# Side-chain changes in a nanobody against a Chitinophaga lipocalin-like protein

The target is a lipocalin-like domain-containing protein from Chitinophaga, and the sequence used may represent just one domain of it. Its binding site is a stretch of strands and loops where hydrophobic side chains lie among polar and charged ones. The binder is a 114-residue nanobody (VHH), numbered sequentially rather than by an antibody scheme. All structures and outcomes here are computed, and none is measured.

Target sequence: MKKILVLSLLAFTACKKDNATVQQLDYKGKWNISRTISKEYTLNNGDTIFTKNDTSTFEHGAAYIDFQLNNKGGGDVLLYRNGGIDSMSYEAMTHAFFHLDSTLCEITSLADSSFNFNTLIFDNTTVPDKIQVTQDFFILSR

Starting nanobody: QVQLVESGGGLVQAGGSLRLSCAASGSISVFPAIGWYRQAPGKQRELVAAIILERLIVYADSVKGRFTLSRDNAKNTVYLQMNSLKPEDTAVYYCNVTQKGRYWGQGTQVTVSS

Co-folded model of the target and the binder:
Amino acid sequence: MKKILVLSLLAFTACKKDNATVQQLDYKGKWNISRTISKEYTLNNGDTIFTKNDTSTFEHGAAYIDFQLNNKGGGDVLLYRNGGIDSMSYEAMTHAFFHLDSTLCEITSLADSSFNFNTLIFDNTTVPDKIQVTQDFFILSR
Amino acid sequence: QVQLVESGGGLVQAGGSLRLSCAASGSISVFPAIGWYRQAPGKQRELVAAIILERLIVYADSVKGRFTLSRDNAKNTVYLQMNSLKPEDTAVYYCNVTQKGRYWGQGTQVTVSS
């Protein structure tokens, strides 16, 4: 009961008509990062207790993410920020979901010049009524 | 770590049915994604069906209307009911969960003869 409520709170943008796919070309290429929001929180019996809720804002061109996708449902994603480069493997899943390395990502908004997605990590499987969530939001433009 | 054990594969004639089971070592209601992938010889692994965020059920187009994904939270088990099986459904079927990482079962062979 309570665990179902926790996941319901996290599922505001899921679409029942979403389908499996091997390629998403709509968000291929380079995107400027306007803002990131990093959240860490615990879900406990319907309550939410935040332990991190940080926003970082970037000037245009200071940070970007580049989706170098192939046409077979894979590719590389390069994240340029804070003077460093992080490389991740991309795997297509559905029109609204993909993986970066082992992390599930949800697309919450996608248009010609804007792209918002977040990462979602659940932890602490030994305490079924208490779930640690790590969630990073990427607010993108080009 | 999450342990996943698949069962229910086998040999079946075209038009037949099989039901795959995947038992998890912990509660399945806390996984952002849980479902089934398959890999045929010489092909890339593909998503067959998944439950995402406990409520969205997605299917590959090639299996819609024939396969049904369901779960039993009390038994920490997901099921893939496969009806109207075709030779092209022949593959190793893998249970998969996403959480902090991605975890896979050992795979169960499904073979559909003409």

In the starting model, the binder's CDR1 rests on target Phe122 and its neighbors, while CDR2 covers target Met93 and Phe97. CDR3 forms salt bridges from binder Lys100 to target Asp123 and from binder Arg102 to target Glu91. Each step changes the binder and is compared with the baseline, the best design up to that point.

## Step 1. S27N

S27N in CDR1 gives a poorer predicted binder. The original serine only grazes target Lys3, and the asparagine makes equally slight contact with target Asn124. Elsewhere, binder Pro32 leaves target Leu120, and binder Lys100 loses its main-chain hydrogen bond with target Phe122. The new amide seems to offer nothing in return.

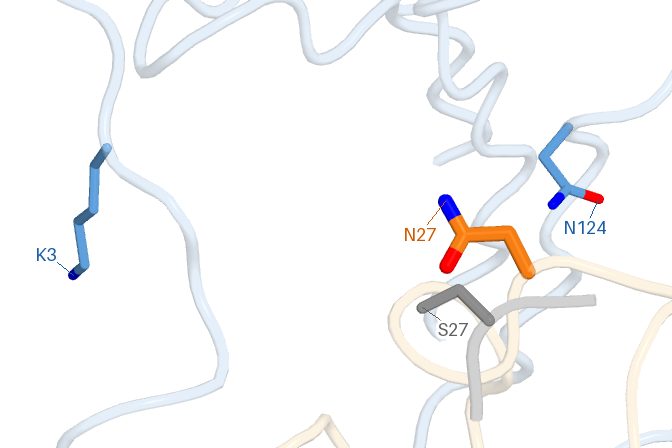
S27N near target Lys3 and Asn124, with the old side chain in gray, the new one in orange and target residues in blue. Dashes in these pictures mark polar contacts in a single prediction; only those that persist from model to model count as bonds in the text.

## Step 2. I52V, L56Y, V58P and R102V

With I52V, L56Y and V58P in CDR2 and R102V in CDR3, the design scores far below the baseline. No reliable complex emerges. In the baseline, binder Ile52 covers target Met93 and Phe97, Val58 meets target Asp18 and Thr94, and Leu56 is peripheral. Valine cannot reproduce Arg102's salt bridge to target Glu91, a plausible cost, although the four changes cannot be separated.

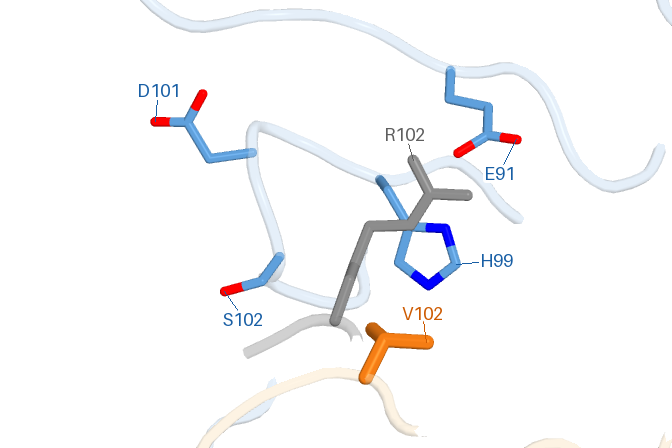
R102V beside target Glu91, His99, Asp101 and Ser102.

## Step 3. L53F

The CDR2 change L53F is predicted to bind far more weakly. Leucine lies against target Phe97, whereas the phenylalanine variant has no dependable placement on the target. Both residues are hydrophobic, so that property alone appears insufficient here.

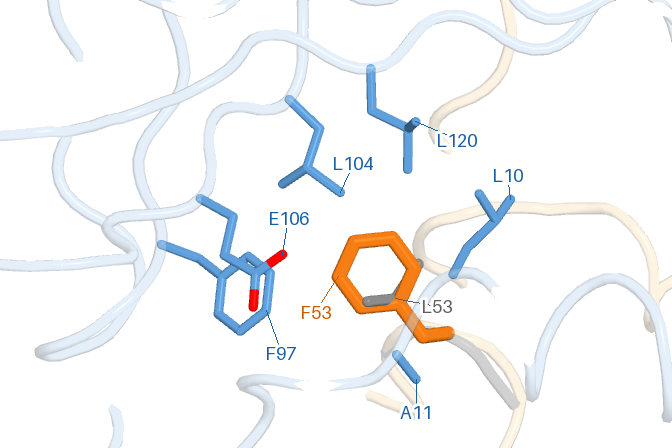
L53F laid onto the earlier pose, near target Phe97, Leu104, Glu106 and Leu120.

## Step 4. L53G

L53G also underperforms by a wide margin in silico, again leaving the binding mode unresolved. Glycine removes the side chain that meets target Phe97 and makes the backbone more flexible, and either effect could unsettle CDR2.

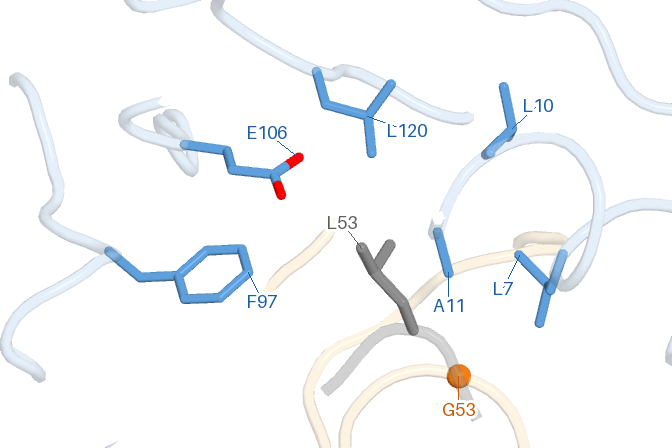
L53G laid onto the earlier pose, near target Phe97, Glu106 and Leu120.

## Step 5. A50F, I52Y, E54L and L56T

Together, the CDR2 changes A50F, I52Y, E54L and L56T score below the baseline. Binder Phe50 covers target Met93 and Phe97, where alanine hardly reached Met93. Tyr52 keeps target Phe97, trades Met93 for Leu104 and Leu120, and hydrogen-bonds to Glu106. Binder Leu54 meets target Ile131 instead of Leu7, and Thr56 meets target Leu10.

The binder shifts, however, and its Leu53 moves from target Phe97 to Phe122. The added bulk may displace an arrangement that fits better, despite the new contacts.

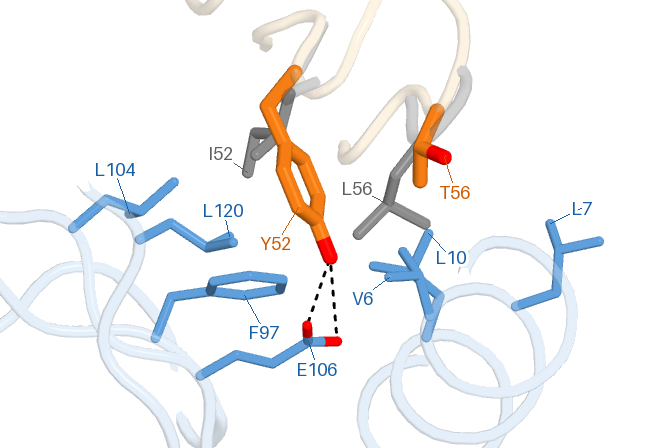
I52Y and L56T near target Leu10, Phe97, Glu106 and Leu120, with the old binder laid onto the new pose.

## Step 6. E54Q

E54Q in CDR2 is predicted to bind more weakly. Glutamate lies against target Leu7, while glutamine just brushes target Ile131 in a shifted complex. Binder Lys100 loses both its packing on target Ile121 and its main-chain bond with Phe122. The glutamate has no salt bridge, so the contacts do not explain why its charge should matter.

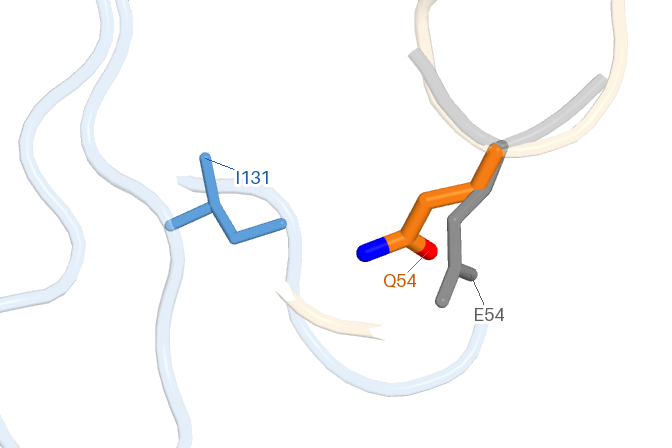
E54Q near target Ile131, with the old binder laid onto the new pose.

## Step 7. R102K

R102K in CDR3 yields a much poorer predicted binder. Arginine pairs with target Glu91 and lies against target His99 and Ser102, but with lysine no credible complex forms. Since the charge is retained, the site probably depends on arginine's reach or its flat, hydrogen-bonding guanidinium group. This also fits the result with valine in step 2.

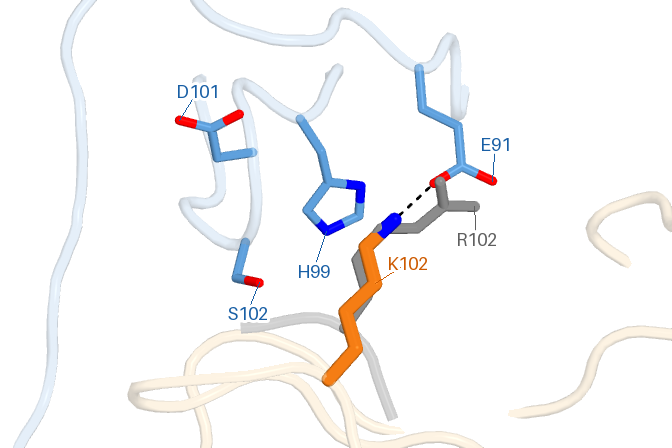
R102K beside target Glu91, His99, Asp101 and Ser102.

## Step 8. S27R, P32T, L53N and L56I

Combining S27R and P32T in CDR1 with L53N and L56I in CDR2 underperforms in silico. Binder Arg27 gains hydrogen bonds to target Asn124 and the Thr125 backbone. Thr32 meets target Leu104 and bonds to the Leu120 backbone, but lacks proline's contact with Phe122. Binder Asn53 gives up target Phe97, which Ile56 now covers. The lost hydrophobic packing may outweigh the polar gains, though no change is isolated.

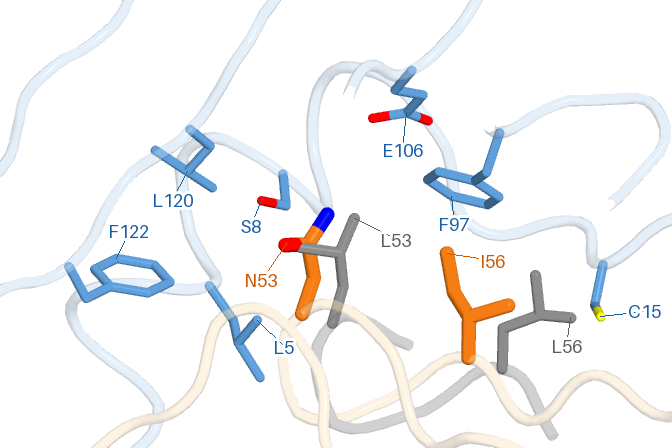
L53N and L56I near target Phe97, Glu106, Leu120 and Phe122.

## Step 9. L53Y

L53Y in CDR2 scores below the baseline. Tyrosine keeps target Phe97 and also reaches Leu10, Leu104 and Leu120, but binder Pro32 loses target Leu120 and Lys100 loses target Ile121. The ring may make its contacts at its neighbors' expense. Why tyrosine is better tolerated than phenylalanine is unclear.

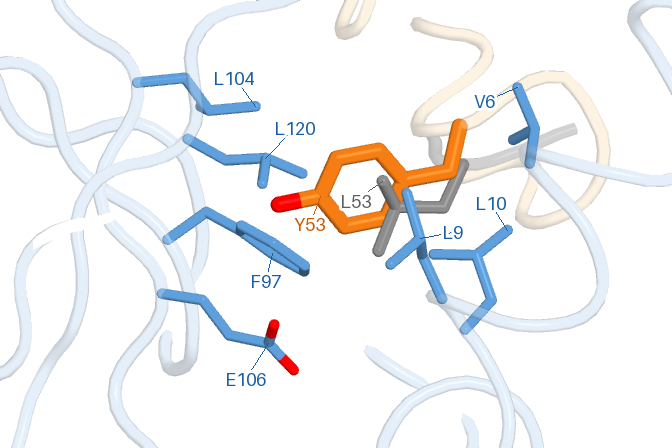
L53Y among target Leu10, Phe97, Leu104 and Leu120.

## Step 10. S27Y

S27Y in CDR1 is a better predicted binder and becomes the baseline. Where serine grazed target Lys3, tyrosine lightly touches target Thr125, and binder Pro32 slips off target Leu120. These contacts do not account for the gain, although a ring offers this target loop more surface than serine or asparagine can.

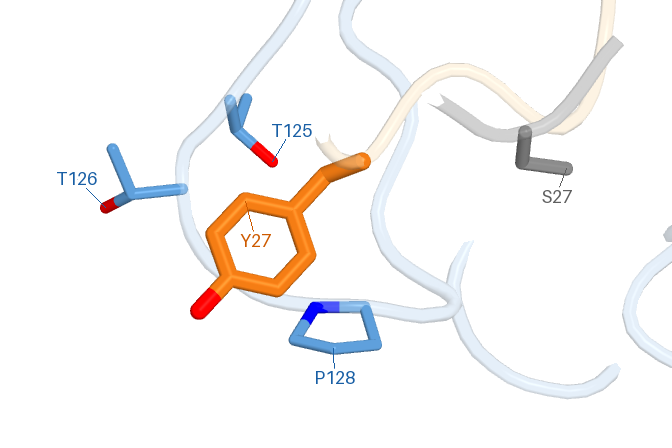
S27Y near target Thr125, Thr126 and Pro128, with the old binder laid onto the new pose.

## Step 11. I28P, F31M, E54K and L56I

I28P and F31M in CDR1, with E54K and L56I in CDR2, score far below the new baseline. Binder residues 28, 31 and 54 previously brushed or met target Asn124, Phe122 and Leu7, respectively, and now hold no consistent contact. Ile56 covers target Phe97, but the binder shifts and loses target Asp18, Asn19 and Ala20. Proline's rigidity or the charge reversal could be responsible.

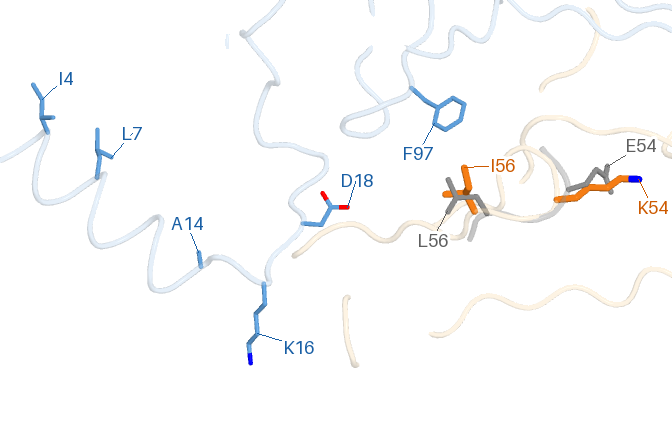
L56I and E54K near target Leu7, Lys16, Asp18 and Phe97.

## Step 12. V30Q, L56I, V58T and Q99S

The design with V30Q in CDR1, L56I and V58T in CDR2, and Q99S in CDR3 is predicted to bind more tightly, and all four carry forward. Binder Val30 offered only packing, on target Phe122 and Ile131. Glutamine retains Ile131 and hydrogen-bonds to target Asn124 and the backbone of Thr125, Val127, Pro128 and Lys130. An amide suits such a loop because it can both donate and accept hydrogen bonds.

Binder Ile56 settles on target Phe97, which leucine only skimmed. Thr58 keeps target Thr94 but not Asp18, and Ser99 keeps the bond to target Asn124 while leaving Phe122. Framework contacts with target Asn19 and Ala20 disappear. Gln30 is a likely contributor, but the gain belongs to the group.

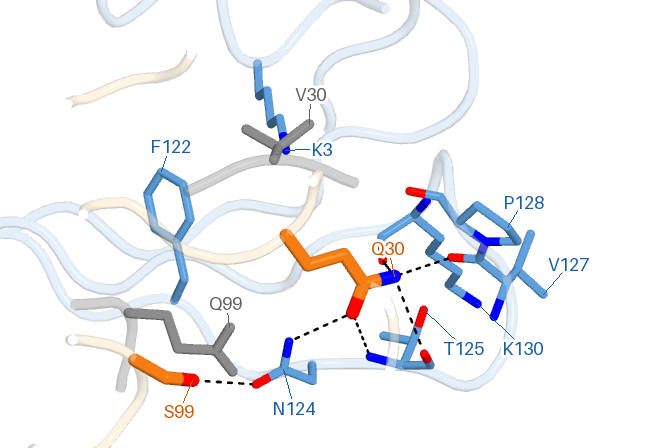
V30Q and Q99S near target Phe122, Asn124, Thr125, Val127, Pro128 and Lys130.

## Step 13. P32A

P32A in CDR1 outperforms the baseline in silico and replaces it. Proline at this stage touches target Leu104 and Phe122, and alanine keeps only Phe122, which binder Leu53 now also reaches. A smaller, less constrained residue may let CDR1 and CDR2 close around that ring together.

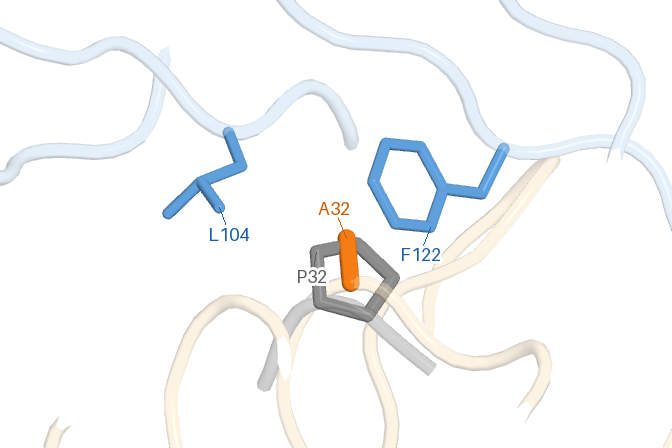
P32A beside target Leu104 and Phe122.

## Step 14. Q30I

Q30I in CDR1 is predicted to bind far more weakly, and its position on the target becomes uncertain. Isoleucine's side chain cannot replace glutamine's hydrogen bonds to target Thr125, Val127 and Lys130, which suggests that they anchor this design. Valine served here earlier, so the dependence may be particular to the present baseline.

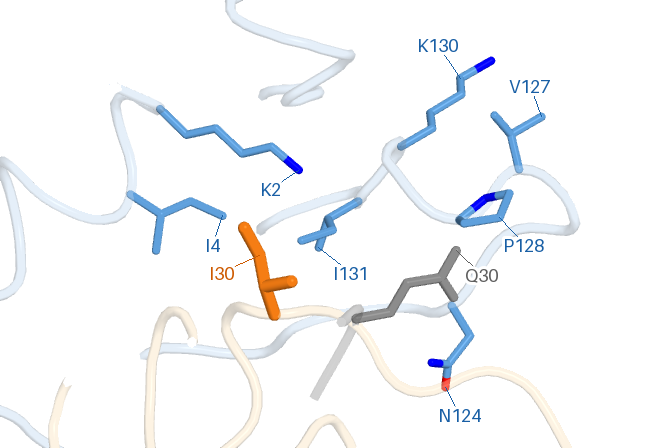
Q30I laid onto the earlier pose, near target Asn124, Val127, Lys130 and Ile131.

## Step 15. Y27K, A32V, T58Y and T98S

Y27K and A32V in CDR1, T58Y in CDR2 and T98S in CDR3 together make a poorer predicted binder. Binder Tyr27, which by now lies on target Thr126 and Pro128, gives way to a lysine paired with target Asp129. Val32 adds target Leu104 and Leu120, Tyr58 keeps target Thr94, and Ser98 retains the bond to target His99 but loses Leu104.

Binder Ser29 and Gln30 lose their hydrogen bonds to target Pro128 and Thr125, respectively. The new salt bridge may not compensate for this looser hold on the loop.

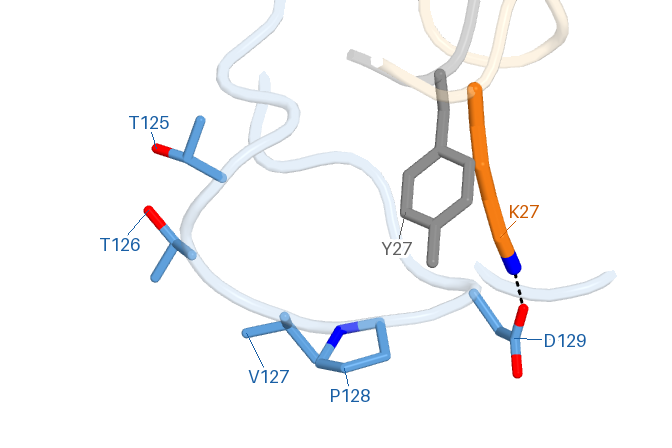
Y27K near target Thr126, Pro128 and Asp129.

## Step 16. F31V

F31V in CDR1 scores below the baseline. Both side chains make only glancing contact with target Phe122 and Asn124. However, binder Ser29 trades its bond to target Pro128 for one to Asn124, and Gln30 loses its packing on Asn124 and its bond to the Thr125 backbone. Phe31 therefore probably helps by holding CDR1 in shape.

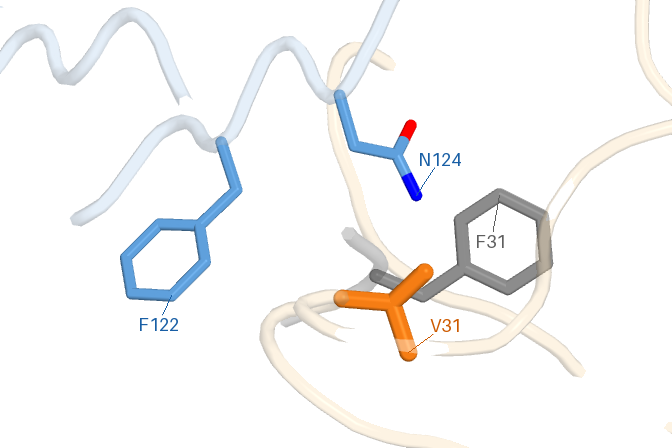
F31V near target Phe122 and Asn124.

## Step 17. Y27F

Y27F in CDR1 scores about level with the baseline, which keeps its tyrosine. Either ring lies against target Thr126 and Pro128, suggesting that the aromatic surface matters and the hydroxyl adds little.

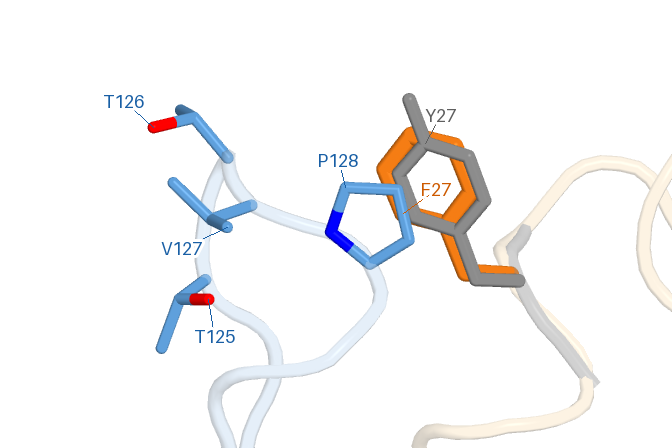
Y27F against the target loop from Thr125 to Pro128.

## Step 18. F31V, A32W, L53Q and T98N

F31V and A32W in CDR1, L53Q in CDR2 and T98N in CDR3 underperform heavily in silico. No trustworthy complex remains. In the baseline, binder Ala32 and Leu53 share target Phe122, while Thr98 bonds to target His99. Tryptophan may crowd this patch and glutamine makes it more polar, but the contributions are unresolved, and F31V is already unfavorable alone.

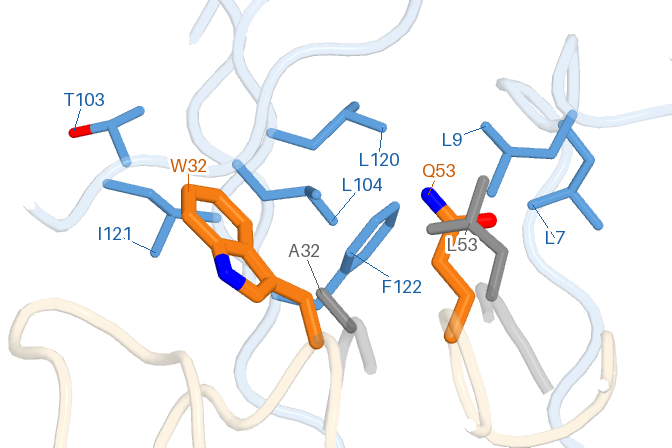
L53Q and A32W near target Leu104, Leu120 and Phe122.

## The resulting design

The best design comes from step 13 and carries S27Y, V30Q, P32A, L56I, V58T and Q99S. It is a far better predicted binder than the starting nanobody, and its interface is modelled with confidence.

Final nanobody: QVQLVESGGGLVQAGGSLRLSCAASGYISQFAAIGWYRQAPGKQRELVAAIILERIITYADSVKGRFTLSRDNAKNTVYLQMNSLKPEDTAVYYCNVTSKGRYWGQGTQVTVSS

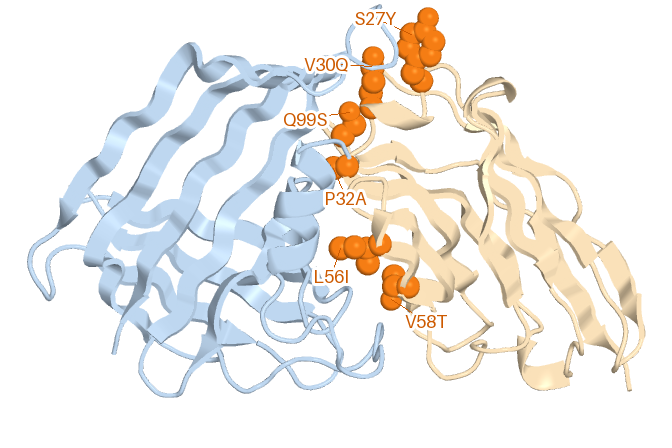
The whole final complex, with the target in pale blue, the binder in pale orange and side chains that differ from the start as orange spheres.

## What the predictions favor

Along the target loop from Asn124 to Lys130, the predictions favor an aromatic ring at binder position 27 and a glutamine at 30 that hydrogen-bonds to the backbone. Phe31 appears to support them from behind.

On the hydrophobic patch of target Met93, Phe97, Leu120 and Phe122, the preferred design places Ile52, Leu53, Ile56 and a small Ala32. Leucine outperforms every single replacement tried at 53, whereas the support for Ile52 and Ile56 comes only from combined changes.

In CDR3, the models favor Arg102 against target Glu91. They also retain binder Lys100, never itself varied, against target Asp123, and binder Thr98 against target His99.

The changes to avoid are lysine at 102, aromatics or glycine at 53, glutamine at 54, asparagine at 27, valine at 31 and isoleucine in place of Gln30. New contacts generally bring no predicted benefit here when they come with a disturbance of the existing hydrogen bonds or packing that hold the CDRs in place.